Editing a nanobody against a bacterial GIY-YIG domain-containing protein

A phenylalanine on one of the target's helices meets a cluster of aromatic rings from the binder. The target is a bacterial GIY-YIG domain-containing protein, and the binder is a 122-residue nanobody. Every structure and binding outcome here is computed, and none comes from measurement.

Target sequence: MWFYVYILKLNNGKHYVGCTANLKERYSRHSKGHVPATRAHLPLKLIWCCSFPDRYKAYEFERYLKSGSGRAFAARHLYKAS

Starting nanobody: QVQLVESGGGLVQAGGSLRLSCAASGFIPSILFTAWFRRAPGKEREFVAAIFSRQDYAFYTDSVKGRFTISRDHAKNTVSLQMNSLRPEDTAVYYCAALVRRPGRGSSITYWGQGTRVTVSA

Predicted structure:
Amino acid sequence: MWFYVYILKLNNGKHYVGCTANLKERYSRHSKGHVPATRAHLPLKLIWCCSFPDRYKAYEFERYLKSGSGRAFAARHLYKAS
Amino acid sequence: QVQLVESGGGLVQAGGSLRLSCAASGFIPSILFTAWFRRAPGKEREFVAAIFSRQDYAFYTDSVKGRFTISRDHAKNTVSLQMNSLRPEDTAVYYCAALVRRPGRGSSITYWGQGTRVTVSA
């Protein structure tokens, strides 16, 4: 079973990092404004994701990407959107 | 300082396989994960796969999951990428990268290899 860590670019220019077992369903909910954390910043776009076979490691990487060094790493190497 | 050397690239027919290796040498501090990135002609470099240093736990970009397998040999300080069911769109220079967390600091640094070329012909 695959778990996804993903990055959205929000309309306010900021990025949202999330983790889910069903990326298509979760992205649809974000896009429809059904996720409180992002609905004020629509439209949004899925700009990067990756797949993990382990939930714990997906959560660990999500936490890393939310950190200062993880945000810098993602901006430089994962999505490169300046 | 960490030095990374990739090997195993070459020319292969579509549907074929290659195994890339990344050898790490020099001082090897706290590595968070080792990753493979690739750059296709005329494209930006993209993430391919990574493996965590604490456990041999891997994660992949969606286009390669199920086809590529990243693994680590702790005794040799090598990370390998087994690439199966290769397609022409997998043609790229493949780079090894190590994300290193410096002890006692809030920052990290990425070390890069020079790359190894993979060409997949139709």

Numbering runs sequentially along each chain and follows no antibody scheme. That phenylalanine is target Phe61, contacted by binder Phe33 in CDR1 and Phe52 and Phe59 in CDR2. The target has its own Phe52, on a strand. Binder Leu99 in CDR3 meets target Tyr64 and Phe73, while the framework covers target Trp48, His77 and Leu78.

Each candidate is made from the baseline, the best design so far, which at first is the starting nanobody. All edits are to the binder.

Does Leu32Phe+Tyr57Thr compromise recognition of the target?

Prediction: No, recognition improves, and this candidate becomes the baseline. In CDR1, Phe32 keeps leucine's contact with target Tyr64. In CDR2, Thr57 keeps tyrosine's contact with target Lys57 but gives up Asp54. The backbone of binder Gly106 also gains a hydrogen bond to target Ser69. Ring-to-ring contact may suit Tyr64, although neither edit can be credited alone.

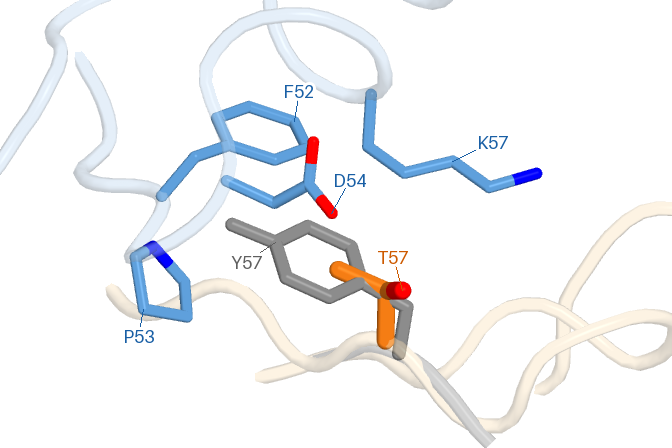
Tyr57Thr, with the old side chain gray, the new one orange, and target Phe52, Pro53, Asp54 and Lys57 blue. In every panel, a dashed line is a polar contact in that particular model; the text goes by what most predictions agree on, which may be fewer bonds.

Does Phe59Tyr+Leu99Trp damage binding to the target?

Prediction: It does; binding suffers badly. Baseline Phe59 rests against target Cys50, Phe52 and Phe61, and Leu99 against Tyr64 and Phe73. The candidate cannot be placed reliably, so its contacts are unknown. An added hydroxyl or a bulky indole may fit these largely nonpolar patches poorly.

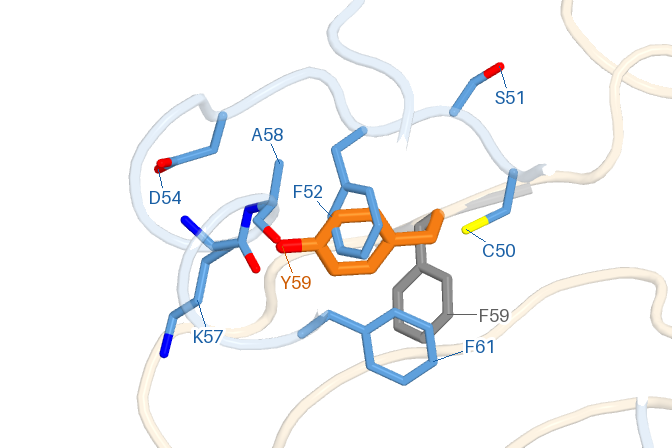
Phe59Tyr laid onto the baseline pose, near target Cys50, Phe52 and Phe61.

Does Phe52Tyr+Phe59Ile give better affinity than the baseline has?

Prediction: No, far poorer affinity. Both original CDR2 rings contact target Phe52 and Phe61, and no dependable pose emerges for the candidate. Making one ring more polar while replacing the other with a branched chain may disrupt the aromatic cluster, but the two effects cannot be separated.

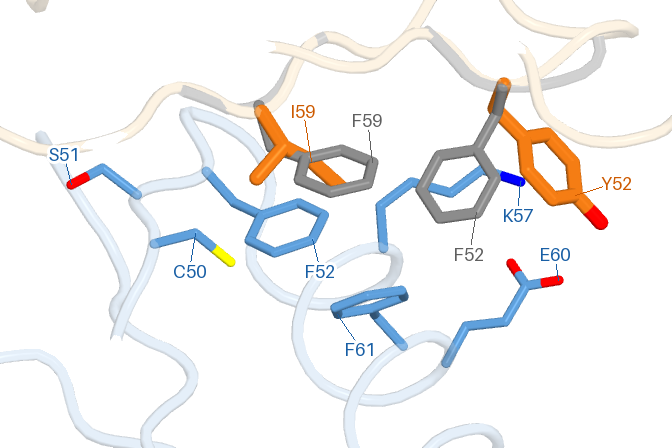
Phe52Tyr+Phe59Ile laid onto the baseline pose, near target Cys50, Phe52, Lys57 and Phe61.

Is the Phe52Gln candidate worse at binding than the baseline?

Prediction: Yes, it is far worse. Binder Phe52 lies against target Phe52, Lys57 and Phe61, whereas glutamine only grazes Glu60. Since this edit stands alone, the loss belongs to this position. A flexible polar amide probably cannot replace a broad nonpolar face.

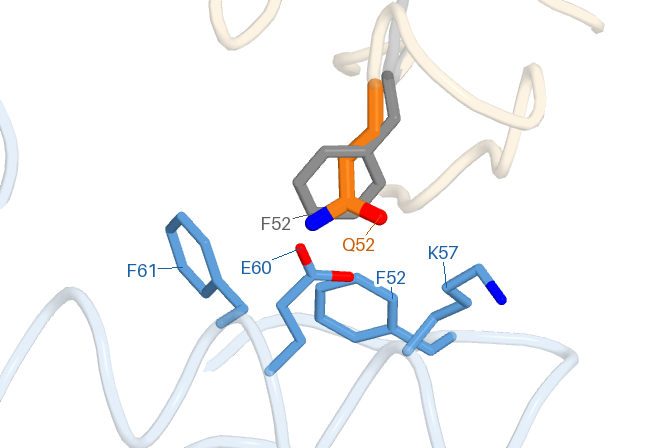
Phe52Gln beside target Phe52, Lys57, Glu60 and Phe61.

Could Phe32Tyr+Phe52Leu give the binder a tighter hold?

Prediction: No, a looser hold. Tyr32 still meets target Tyr64, but Leu52 retains only target Lys57 and loses the rings of Phe52 and Phe61. This suggests that being nonpolar is not enough at binder position 52, though the new hydroxyl at 32 may also contribute.

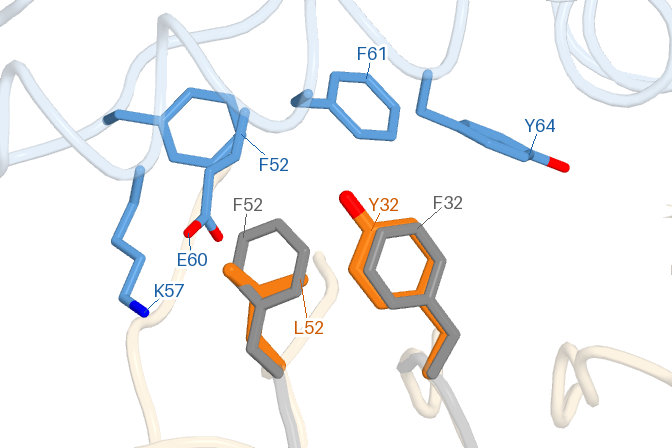
Phe32Tyr+Phe52Leu with target Phe52, Lys57, Phe61 and Tyr64.

Does Leu99Lys+Ser108Leu compromise recognition of the target?

Prediction: Yes, recognition is severely compromised. In the baseline's CDR3, Leu99 contacts target Tyr64 and Phe73, and Ser108 hydrogen-bonds to Tyr64. The candidate's placement is too uncertain to show new contacts. Lysine brings charge to an aromatic patch and leucine lacks serine's hydroxyl, so either could be costly.

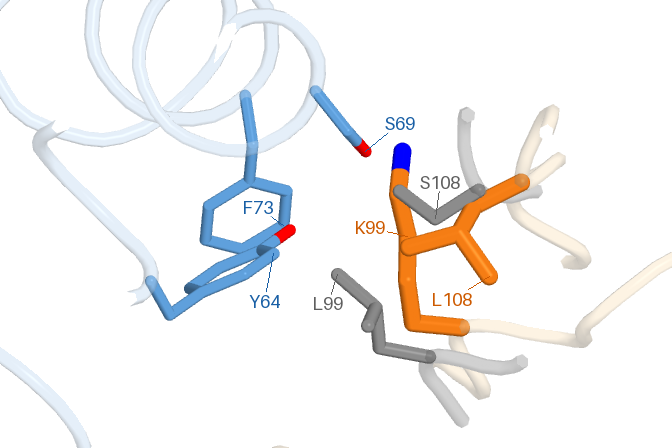
Leu99Lys+Ser108Leu with target Tyr64, Ser69 and Phe73.

Is binding damaged by Phe32Leu+Ser107Gly?

Prediction: It is; binding suffers. The restored Leu32 still contacts target Tyr64, and CDR3 position 107 only brushes target Ser69 before and after. Elsewhere, binder Phe52 loses target Lys57, and binder Gly106 loses its hydrogen bond to Ser69. A smaller side chain at 32 or a more flexible CDR3 could be responsible.

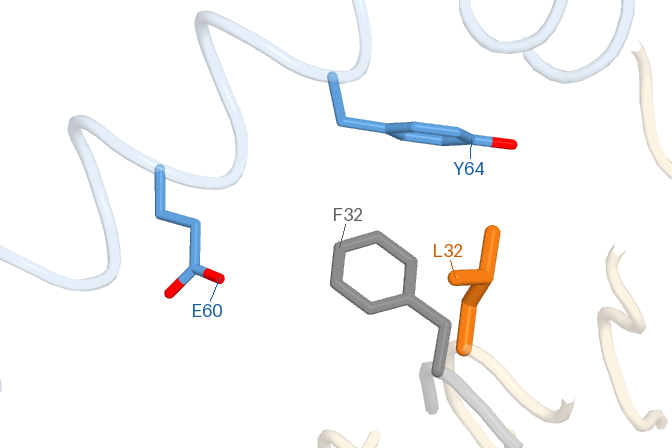
Phe32Leu beside target Glu60 and Tyr64.

Does Thr57Trp+Thr110Ile improve on the baseline's affinity?

Prediction: No, affinity is much poorer. Baseline Thr57 sits against target Lys57, while Thr110 in CDR3 makes only glancing contact with target Phe73 and His77. Both replacements are larger and more hydrophobic, but the candidate has no trustworthy pose, leaving the cause open.

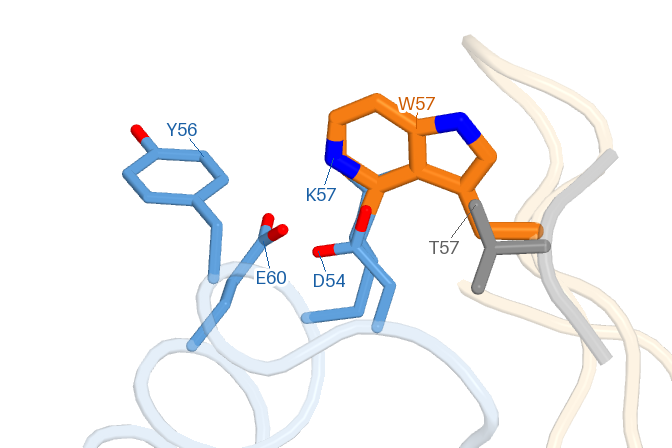
Thr57Trp near target Asp54, Tyr56, Lys57 and Glu60.

Is Phe32Lys+Gln55Asp worse at binding than the baseline?

Prediction: Yes, it is worse. In CDR2, Asp55 turns glutamine's contact with target Lys57 into a salt bridge. However, Lys32 scarcely reaches target Tyr64, binder Phe52 loses Lys57, and binder Gly106 loses its bond to target Ser69. The new charge pair apparently cannot offset these losses.

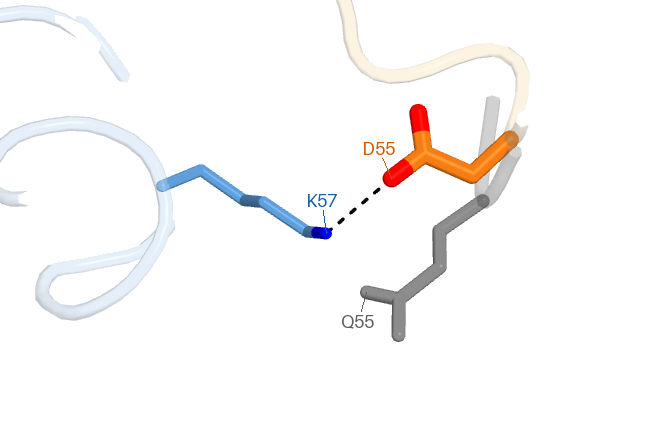
Gln55Asp beside target Lys57.

Could Ala58Gly give the binder a tighter hold?

Prediction: Yes, a tighter hold, and this candidate becomes the baseline. Ala58 in CDR2 lightly touches target Ser51, Phe52 and Pro53, while glycine brushes only Pro53. Framework Lys65 gains contact with target Ser51. Meanwhile, binder Phe52 loses target Phe52, binder Thr57 loses target Lys57, and binder Gly106 loses its backbone hydrogen bond to target Ser69. These contacts do not readily explain the gain; glycine may let the backbone settle more comfortably beside the target's strand.

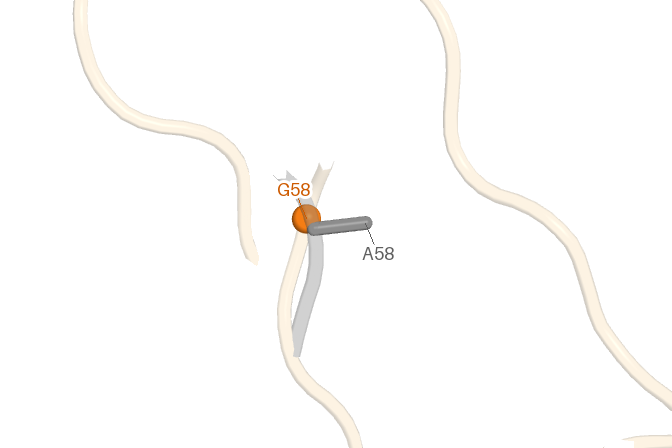
Ala58Gly, with no target residue close enough to be drawn.

Does Arg101Val+Ser108Met compromise recognition of the target?

Prediction: Yes, recognition is greatly compromised. Arg101 in CDR3 lies against target Tyr64, while valine makes no consistent contact. Met108 engages target Tyr64 and Ser69, which serine only skims in this baseline. Losing arginine's long side chain may outweigh that gain, or methionine may itself fit poorly.

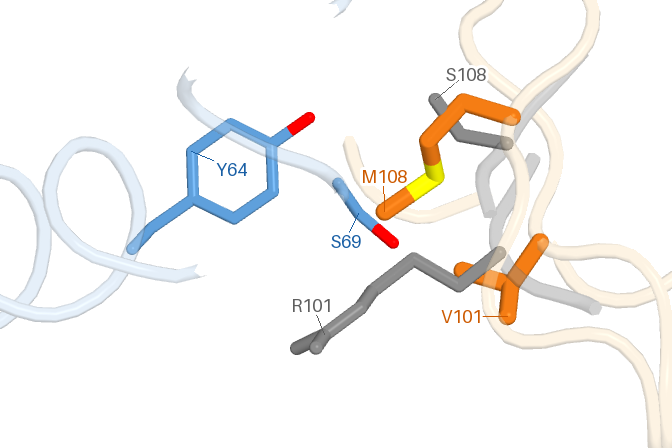
Arg101Val+Ser108Met with target Tyr64 and Ser69.

Does Phe33Met+Leu99Asp damage binding to the target?

Prediction: It does; binding suffers greatly. Baseline Phe33 spans target Phe61 and Phe73, but methionine keeps only Phe73. Asp99 meets Phe73 as leucine does, though a carboxylate is probably a poor partner for that nonpolar ring. Binder Thr110 gains a hydrogen bond and close contact with target His77, without rescuing the candidate.

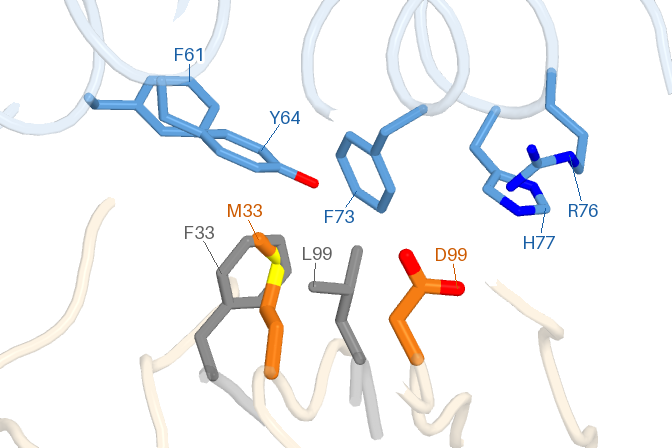
Phe33Met+Leu99Asp near target Phe61, Tyr64, Phe73 and His77.

Does Phe33Met+Gly58Trp give better affinity than the baseline has?

Prediction: No, far poorer affinity. This time Met33 keeps target Phe61 and loses Phe73, again failing to span both rings. Trp58 makes fuller contact with target Pro53. Binder Phe37 and Thr57 gain target Phe73 and Lys57 respectively, while binder Lys65 loses its packing against target Ser51. The missing ring at 33, the bulk at 58, or both may be at fault.

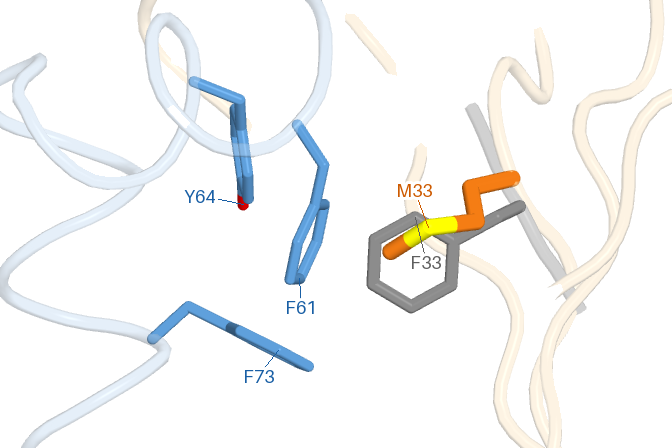
Phe33Met among target Phe61, Tyr64 and Phe73.

Is Gln55Gly+Gly58Thr worse at binding than the baseline?

Prediction: Yes, it is much worse. Gly55 has no side chain to maintain glutamine's contact with target Lys57, although binder Thr57 regains that lysine. Thr58 grazes target Ser51, Phe52 and Pro53, much as alanine does. The result fits a preference for glycine at 58, but the loss at 55 could matter as much.

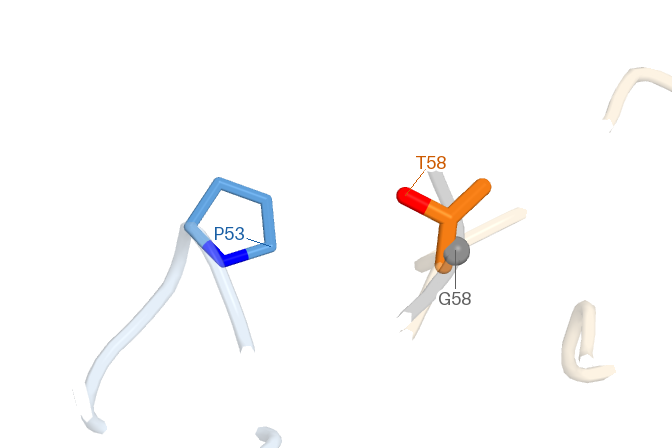
Gly58Thr beside target Pro53.

Could Phe33Leu+Phe52Tyr give the binder a tighter hold?

Prediction: No, a much looser hold. Leu33 loses target Phe73 and hardly reaches Phe61. Tyr52 keeps target Phe61 and adds Glu60, and the binder shifts on the target. A shorter side chain and an added hydroxyl may together unsettle the fit around Phe61.

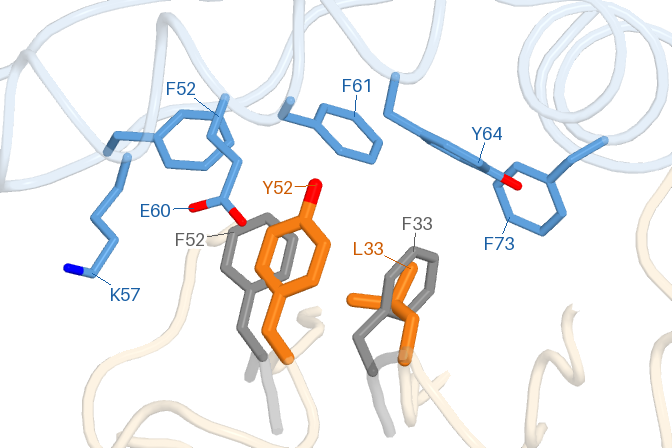
Phe33Leu+Phe52Tyr with target Glu60, Phe61, Tyr64 and Phe73.

Does Phe32Asn compromise recognition of the target?

Prediction: Yes, recognition is severely compromised. Phe32 rests against target Tyr64, whereas the short, polar asparagine makes only faint contact. This single edit supports the inference that Tyr64 is best met by a large nonpolar surface at position 32.

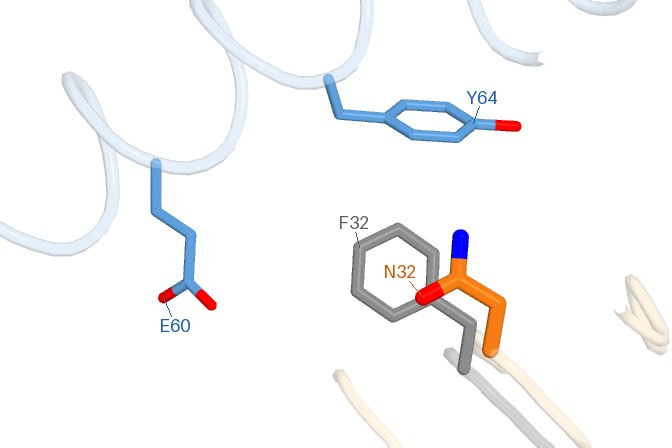
Phe32Asn beside target Glu60 and Tyr64.

The best design overall carries Leu32Phe+Tyr57Thr+Ala58Gly. It is predicted to bind far better than the starting nanobody, with moderate confidence in the modelled interface.

Final nanobody: QVQLVESGGGLVQAGGSLRLSCAASGFIPSIFFTAWFRRAPGKEREFVAAIFSRQDTGFYTDSVKGRFTISRDHAKNTVSLQMNSLRPEDTAVYYCAALVRRPGRGSSITYWGQGTRVTVSA

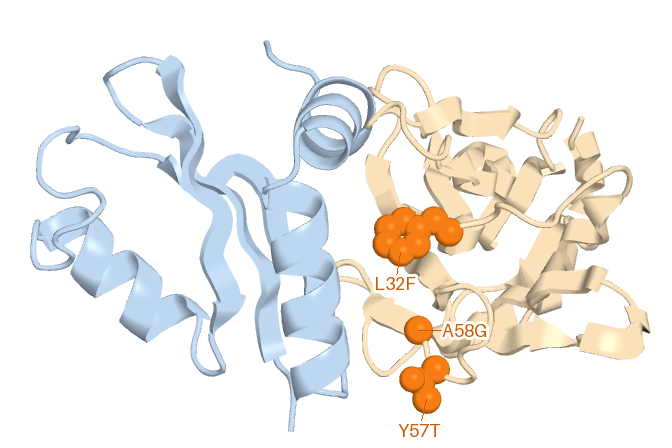
The final complex, with the target pale blue, the binder pale orange, and side chains that differ from the start as orange spheres.

The predictions favor a binder that meets this target's aromatic rings with phenylalanines: Phe32 against target Tyr64, Phe33 across Phe61 and Phe73, Phe52 against Phe61, and Phe59 against target Cys50, Phe52 and Phe61. Single edits support binder Phe32, Phe52 and Gly58. Evidence for Phe33 and Phe59 comes from paired edits, as does that for a small Thr57, Gln55 beside target Lys57, nonpolar Leu99 beside target Phe73, and long Arg101 beside target Tyr64.

The modelled interface also includes framework contacts that no edit tests. Binder Phe37, Phe47 and Trp112 cover the patch formed by target Trp48, His77 and Leu78. Binder Asp62 and the backbone of Tyr60 hydrogen-bond to target Ser51, and binder Lys65 to target Tyr4.

The predictions disfavor candidates that shrink the central phenylalanines or add hydroxyls to them, place charge at binder position 32 or 99, or add bulk at 57 or 58. They favor keeping the aromatic contacts over trading them for a new salt bridge or hydrogen bond elsewhere.